The target was the Streptomyces killer toxin-like beta/gamma crystallin domain-containing protein, from unclassified Streptomyces.

Target sequence: MKIRRGVRTTVAALALAGGLTLATSGVAQAAVLPVDQQTCQERNDFLTFTGVNGVDRICYATDGNPGDWRGDIWHVGQIWSGHNSGVLYFNEGTETGKSTPFGANQHFFCNDCRITGFHMD

Starting minibinder: MSVEELVKKVLKELDENGEVEVNLSEYSEEEIEEFEKLLYESLVEEKIPMIGVEPEIDENGDPIVKIRKL

Co-folded model of the target and the binder:
Amino acid sequence: MKIRRGVRTTVAALALAGGLTLATSGVAQAAVLPVDQQTCQERNDFLTFTGVNGVDRICYATDGNPGDWRGDIWHVGQIWSGHNSGVLYFNEGTETGKSTPFGANQHFFCNDCRITGFHMD
Amino acid sequence: MSVEELVKKVLKELDENGEVEVNLSEYSEEEIEEFEKLLYESLVEEKIPMIGVEPEIDENGDPIVKIRKL
């Protein structure tokens, strides 16, 4: 999608603060599986977190069962749901802490947010 | 309207209504990329943590984007 593609390019150009790296630490239920970097870069059917630097990318999939992830993903600029639905939790413990449901094929711009958890249906 | 004016309109409507739909059919790919850039920069300036951005094709075949505050 043009807007999704253009946004990633624009965010990359604006987020040239090269020290802002996606950093993740978390606990997943078995159904939530990290996707290897090569597959993550090549496909768009995963729940995908792109850093504000526009280059870091982390992907998650399910094994077909619902699952939860809790932890931290820092410095997120964009989120793409792929073929997944669920709930995102972001910025917990701050004034901007919220949750939001998501459905398949949804895109979010995120102002250097911290993903503190997500549920995948 | 210019891309800058479009972004200002979007931010106003997001503030007032929580959502906005923008028809992009009259904008080039380069203008759409600039719109995305300026929109993202404006989120930082306005301290908006996250927005939903859903590109779609409307009933007339026009490219649109639906934008919403969370």
């Amino acid at each position: 999608m043009k807007i999704r593609r253009g946004v990633r390019t624009t965010v990359a150009a604006l987020a040239l603060a090269g020290g802002l790296t996606l950093a993740t630490s978390g606990v997943a239920q078995a159904a939530v599986l990290p996707v290897d970097q090569q597959t993550c870069q090549e496909r768009n059917d995963f729940l995908t977190f792109t850093g504000v630097n526009g280059v870091d990318r982390i992907c998650y999939a399910t094994d077909g069962n619902p699952g939860d992830w809790r932890g931290d993903i820092w410095h997120v600029g964009q989120i793409w749901s792929g073929h997944n639905s669920g709930v995102l939790y972001f910025n917990e413990g701050t004034e901007t802490g919220k949750s939001t449901p998501f459905g398949a094929n949804q895109h979010f711009f995120c102002n250097d947010c911290r993903i503190t958890g997500f549920h995948m249906d | 309207m210019s891309v800058e004016e479009l972004v200002k309109k979007v931010l106003k409507e997001l503030d007032e209504n929580g959502e906005v739909e923008v028809n992009l059919s009259e904008y080039s790919e380069e203008e759409i990329e600039e719109f995305e850039k300026l929109l993202y920069e404006s989120l930082v300036e306005e301290k908006i943590p996250m927005i939903g951005v859903e590109p779609e094709i409307d009933e007339n075949g026009d490219p649109i984007v639906k934008i919403r505050k969370l």

However plausible, the structures and binding effects described here were all computed, not measured.

## Trial 1: E36S

E36S gave a large loss of predicted affinity against the template, the best design so far and here the starting one. From binder helix 2, Glu36 had rested against target Gly6 and Val7 and hydrogen-bonded to the Val7 backbone. Serine was probably too short to span that gap, although the variant could not be placed reliably.

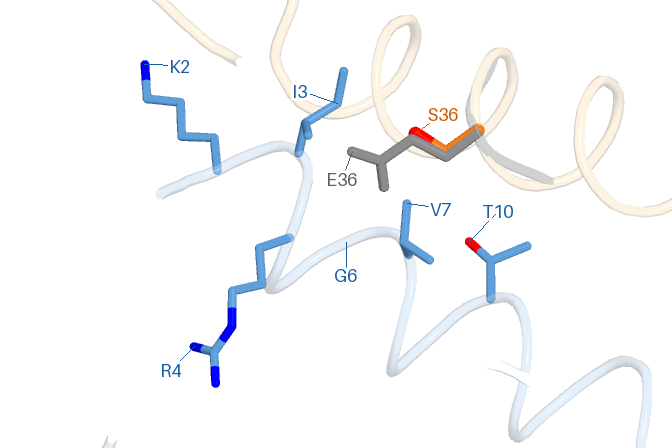
E36S laid onto the earlier pose near target Gly6, Val7 and Thr10, with the old side chain gray, the new one orange and target residues blue. Dashes in these pictures mark polar contacts in a single prediction; the text goes by what most predictions agree on, which may be fewer bonds.

## Trial 2: K47L and E54R

The K47L/E54R variant was predicted to be a far weaker binder than the template. The binder's loop residue Lys47 had only grazed target Asn111, while Glu54, on strand 2, lay against target Gln106. No dependable complex emerged, and neither mutation could be blamed separately.

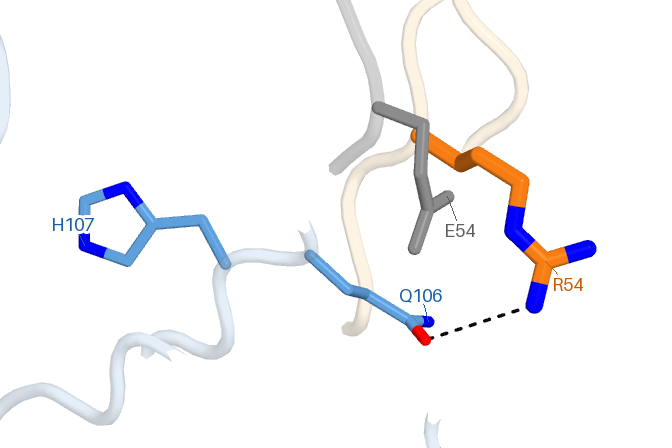
E54R beside target Gln106 and His107.

## Trial 3: P49T and M50I

With P49T and M50I introduced, modelled binding was greatly weakened. Binder Pro49 had contacted target Phe90 and Thr96 and shared a backbone hydrogen bond with Asn111. Binder Met50 had nestled among target Ile79, Phe90, Phe108 and Cys110. Losing proline's rigidity or methionine's reach may have spoiled this fit, but the variant's position was too uncertain to tell.

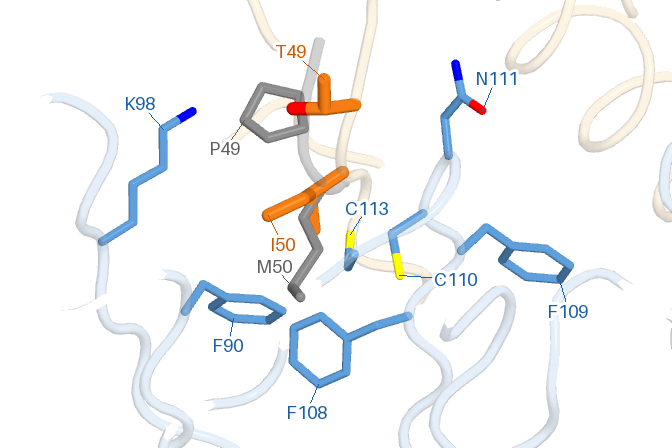
P49T and M50I near target Phe90, Phe108, Cys110 and Asn111.

## Trial 4: E33T and R68L

For E33T with R68L, expected binding was much weaker than the template's. Glu33, on binder helix 2, had brushed target Thr10, and Arg68, on strand 3, had skimmed target Gln106 and Phe108. Such marginal contacts did not explain why the variant failed to dock convincingly.

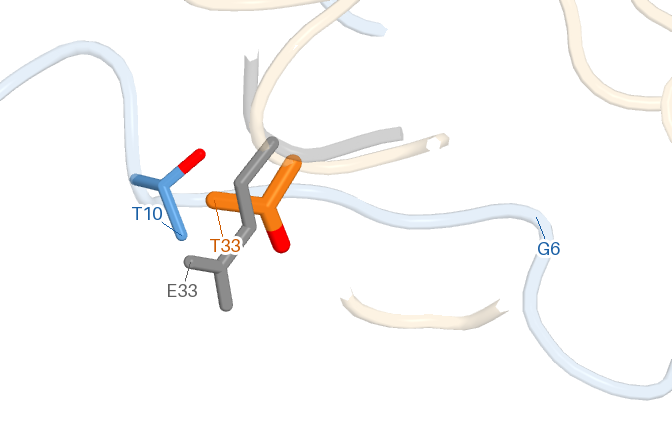
E33T near target Gly6 and Thr10.

## Trial 5: L70E

The prediction for L70E came out worse. At the binder's C-terminus, glutamate kept leucine's contacts with target Lys98, Thr100 and Phe108 and added a hydrogen bond to Thr100, but lost Phe90. Binder Leu39 also left target Phe109, while binder Glu54 gained a hydrogen bond to target Gln106. The new polar contacts apparently did not repay the lost hydrophobic packing.

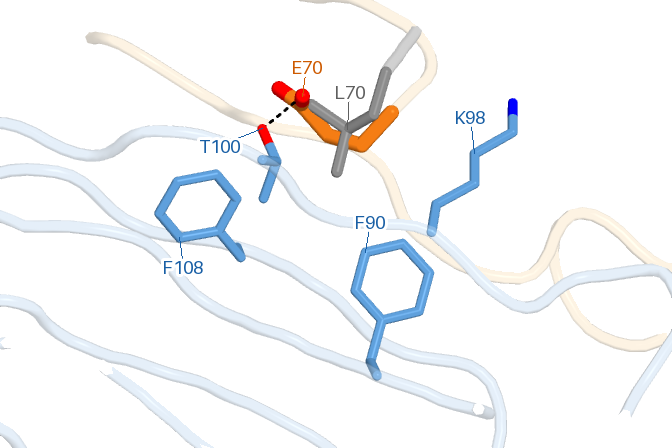
L70E among target Phe90, Lys98, Thr100 and Phe108.

## Trial 6: E33L, K37L, G52V and E54N

Together, E33L, K37L, G52V and E54N were highly detrimental to predicted binding. Binder Lys37 had leaned on target Leu14, and binder Glu54 on target Gln106, whereas the binder's Glu33 and Gly52 had made only glancing contact. With no trustworthy structure for the variant, the damage could not be traced to one mutation.

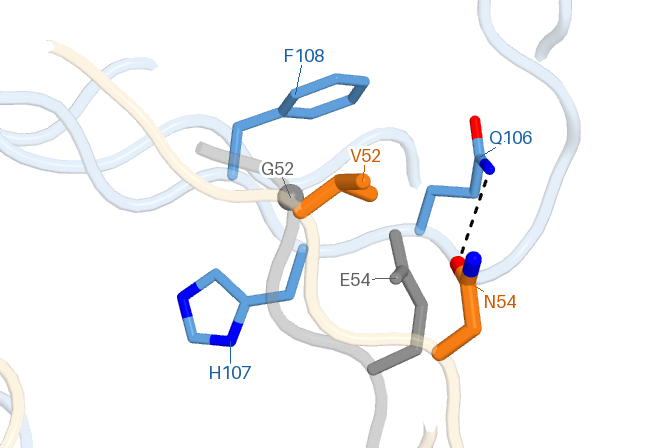
G52V and E54N alongside target Gln106, His107 and Phe108.

## Trial 7: G52N and L70Y

G52N with L70Y brought a steep fall in predicted affinity. Binder Gly52 had sat just within reach of target His107 and Phe108, and binder Leu70 against target Phe90, Thr100 and Phe108. Larger, more polar side chains may have crowded that surface, though no reliable complex was available to confirm it.

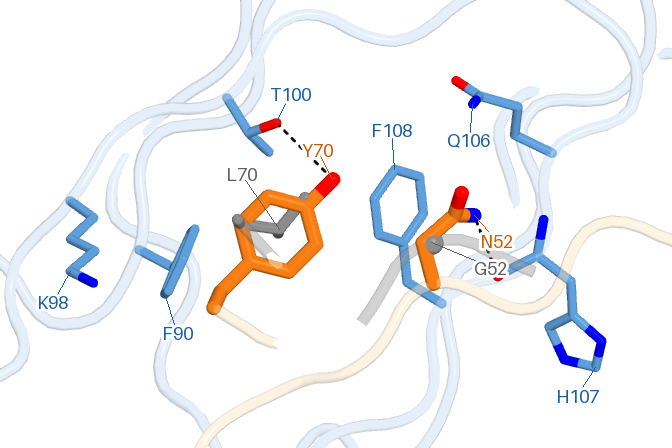
G52N and L70Y around target Phe90, Thr100, His107 and Phe108.

## Trial 8: E33L

The E33L variant was modelled as a weaker binder than the template. Binder Glu33 had scarcely reached target Thr10, and leucine found no lasting partner, so the contacts explained little. An exposed helix position may simply be a poor place for a greasy side chain.

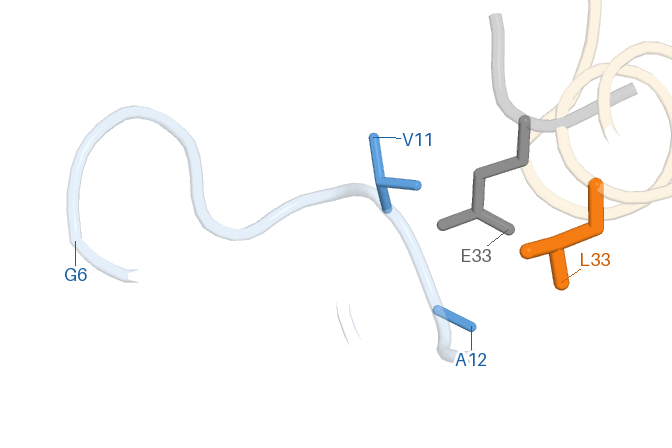
E33L near target Gly6, Val11 and Ala12.

## Trial 9: E36Y and E54S

When E36Y and E54S were introduced, predicted binding improved, and this variant became the template. Binder Tyr36 exchanged the glutamate's contacts with target Gly6 and Val7 for packing against Val11 and Phe109. Binder Ser54 gave up the contact with target Gln106. Extra aromatic cover for target Phe109 was an attractive explanation, but neither mutation was tested alone.

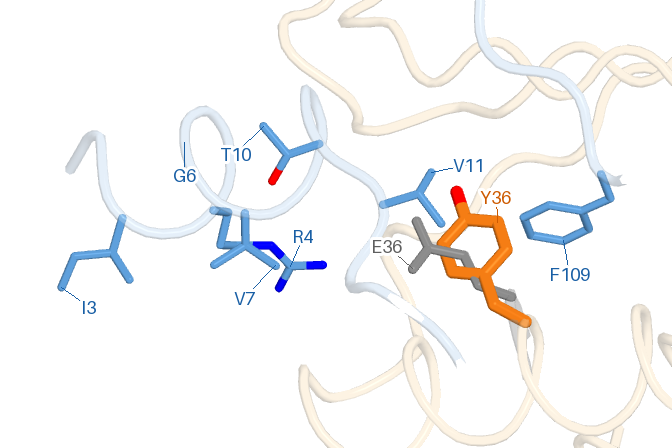
E36Y with target Gly6, Val7, Val11 and Phe109.

## Trial 10: L70V

For L70V, binding was expected to be stronger than the template's, and the mutation was carried forward. Like leucine, binder Val70 lay against target Phe90, Thr100 and Phe108, with its backbone hydrogen-bonded to Lys98. The unchanged contacts did not explain the gain; perhaps the smaller hydrophobic group fitted more comfortably.

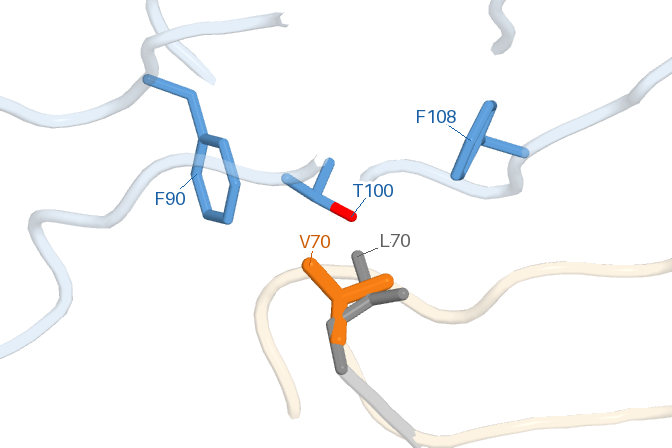
L70V against target Phe90, Thr100 and Phe108.

## Trial 11: V53T and V70Y

The computed verdict on V53T with V70Y was far worse. Binder Thr53 kept valine's contacts and added a hydrogen bond to the target His107 backbone. Binder Tyr70 hydrogen-bonded to target Thr100 but lost Phe90 and Lys98. The whole binder shifted, and its helix 2 lost contacts with target Phe109, Cys110 and Asn111. Tyrosine may have been too bulky here, although it was never tried alone.

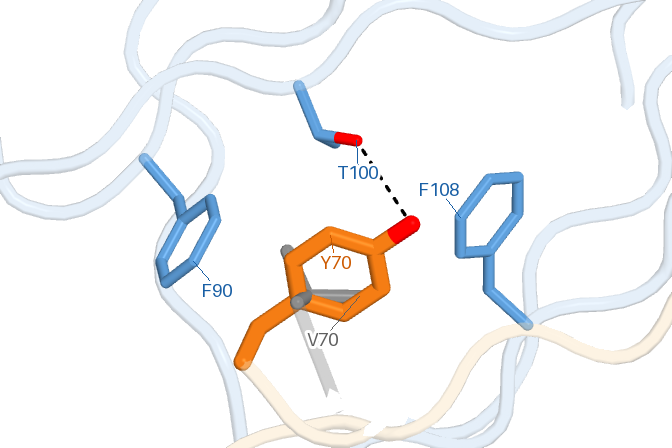
V70Y beside target Phe90, Thr100 and Phe108.

## Trial 12: V53I

As far as modelled binding went, V53I was detrimental. On binder strand 2, isoleucine preserved the backbone pairing with target His107, but its side chain settled on His107 instead of Phe109. Binder Arg68 gained hydrogen bonds to target Thr100 and Pro101, while the backbones of binder Leu43 and Ile48 lost theirs to target Asn111. The losses seemed to outweigh the gains.

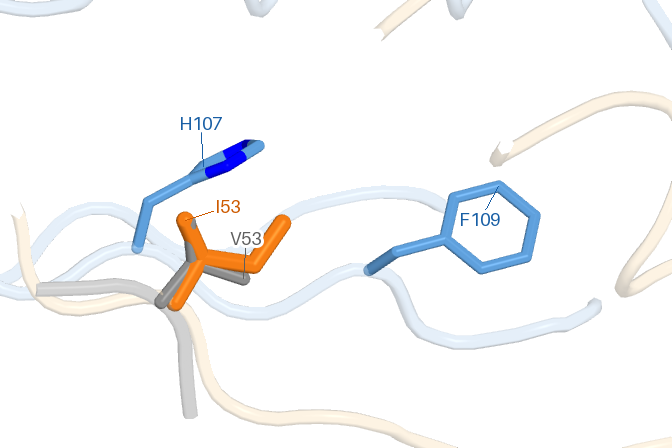
V53I with target His107 and Phe109.

## Trial 13: E33K, Y40Q, I51T and R68M

Combining E33K, Y40Q, I51T and R68M led to a large drop in predicted affinity. Binder Tyr40 had covered target Leu14, Gly77, Phe109 and Cys110; glutamine kept only the Phe109 packing and hydrogen-bonded to Gly77 and Gln78 instead of Cys110. Binder Thr51 retained the backbone bond to target Phe109 without isoleucine's packing, and binder Lys33 and Met68 made no persistent contact. Reduced hydrophobic burial was a likely cause, though no mutation was isolated.

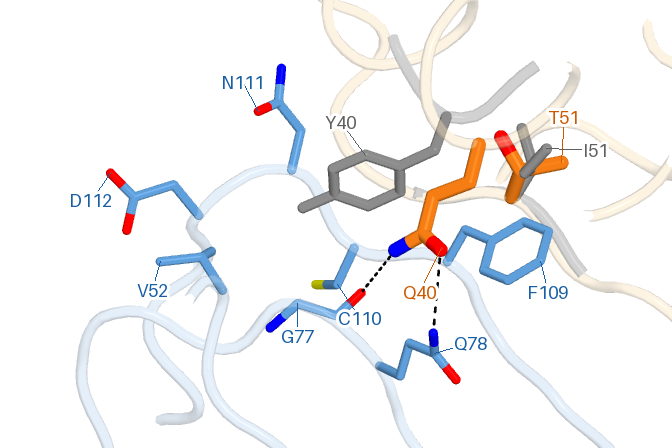
Y40Q and I51T near target Gly77, Gln78, Phe109 and Cys110.

## Trial 14: R68A

The R68A variant was predicted to bind far more weakly than the template. Binder Arg68 had only skirted target Gln106 and Phe108, yet with alanine the binder moved. Its Tyr40, Pro49 and Val70 lost target Leu14, Thr96 and Phe90 respectively, while its Met50 picked up target Thr100. Arginine's length or charge may have helped indirectly to keep the binder seated.

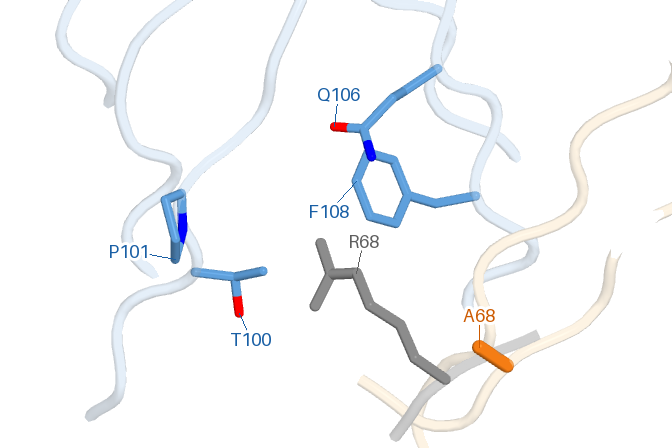
R68A near target Thr100, Pro101, Gln106 and Phe108.

## Trial 15: R68K

Introducing R68K left computed binding essentially unchanged, and the template stayed as it was. Lysine replaced arginine's fleeting contacts with no stable ones, while binder Tyr36 regained contact with target Val11. Set beside the alanine result, this suggested that a long, positively charged side chain mattered more than any particular contact.

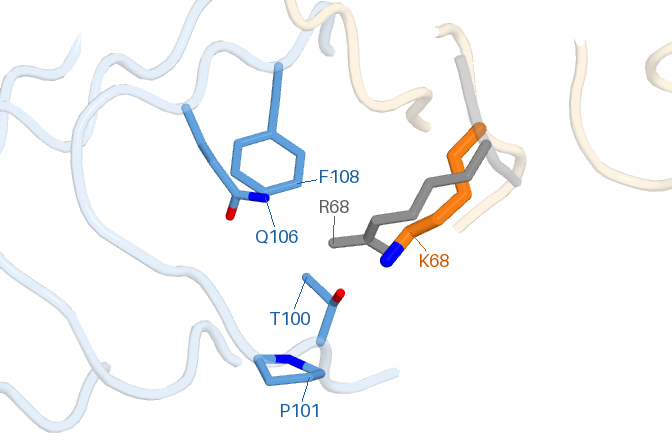
R68K near target Thr100, Pro101, Gln106 and Phe108.

## Trial 16: L11M, G52V, V53I and R68K

With L11M, G52V, V53I and R68K, expected binding was stronger than the template's, and all were carried forward. Binder Val52 packed against target Gln106 and Phe108, where glycine had offered little, and binder Ile53 now stayed on target Phe109. The binder's Ser54 and Pro55 engaged target Gln106 and Asn105 respectively, though its Leu43 lost a backbone bond to target Asn111. Binder Met11 and Lys68 made no sustained contact.

A better-seated strand 2 was a plausible reason, but the credit belonged to the combination. V53I had hurt alone and G52V had appeared in a losing set, so context evidently mattered.

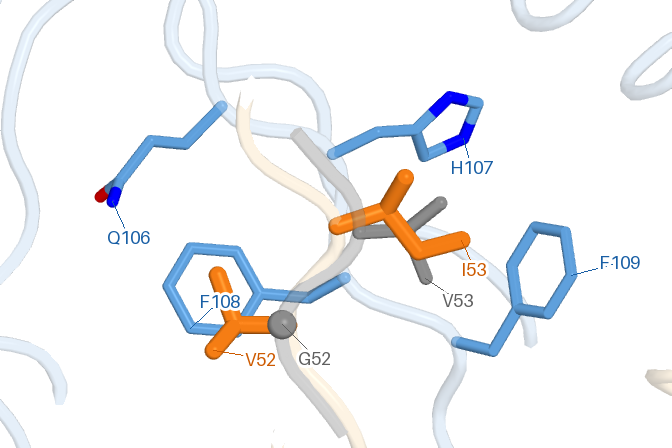
G52V and V53I along target Gln106, His107, Phe108 and Phe109.

## Trial 17: V65W

For V65W, the predicted outcome was worse, and the template was retained. Val65, on binder strand 3, had had no regular target partner, whereas tryptophan reached target Ile3. That added contact did not explain the loss; the large ring may have disturbed the binder's own packing.

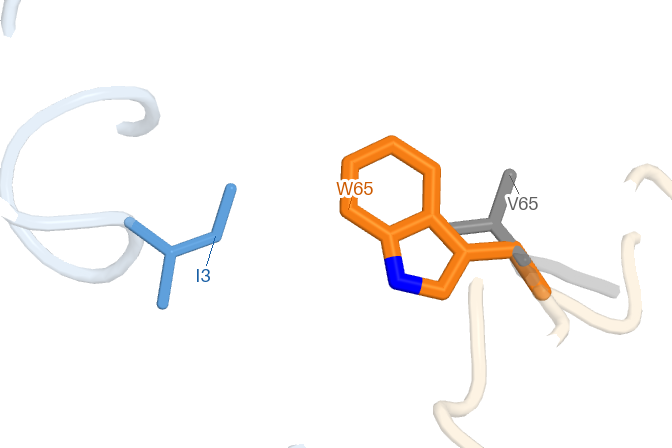
V65W beside target Ile3.

## What the target wants from a binder

The best design came from trial 16 and was predicted to bind far better than the start, with a confidently modelled interface. It carried L11M, E36Y, G52V, V53I, E54S, R68K and L70V.

Final sequence: MSVEELVKKVMKELDENGEVEVNLSEYSEEEIEEFYKLLYESLVEEKIPMIVISPEIDENGDPIVKIKKV

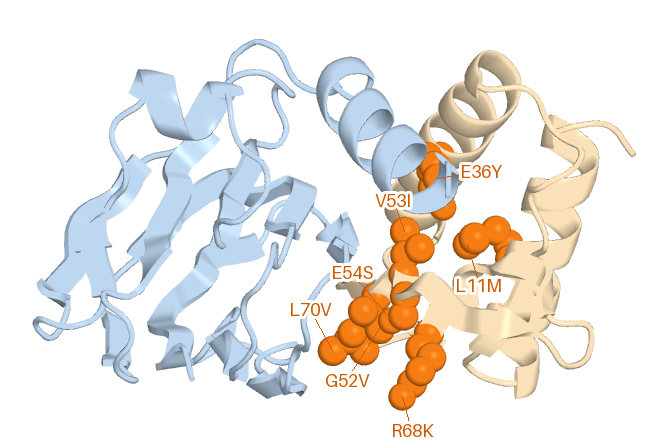
The final complex, with the target pale blue, the binder pale orange and side chains that differ from the start as orange spheres.

The predictions favored a binder whose Pro49, Ile51 and Ile53 paired backbone to backbone with target Asn111, Phe109 and His107, flanked by hydrophobic packing. On one side, binder Tyr36, Leu39, Tyr40, Leu43, Ile51 and Ile53 surrounded target Phe109 with aromatic and aliphatic groups. On the other, binder Met50, Val52 and a compact Val70 covered the patch around target Phe90 and Phe108. At the margins, the preferred binder had a small polar residue at 54, glutamate at 33 and a long basic residue at 68.

The predictions argued against serine at binder position 36, leucine at 33, alanine at 68, tryptophan at 65, glutamate at 70, and isoleucine at 53 without its accompanying mutations. Less directly, combined mutations cautioned against tyrosine at 70, polar replacements at 40 and 51, and altering the Pro49–Met50 pair. Overall, they favored keeping the target's phenylalanines covered over trading that packing for new hydrogen bonds.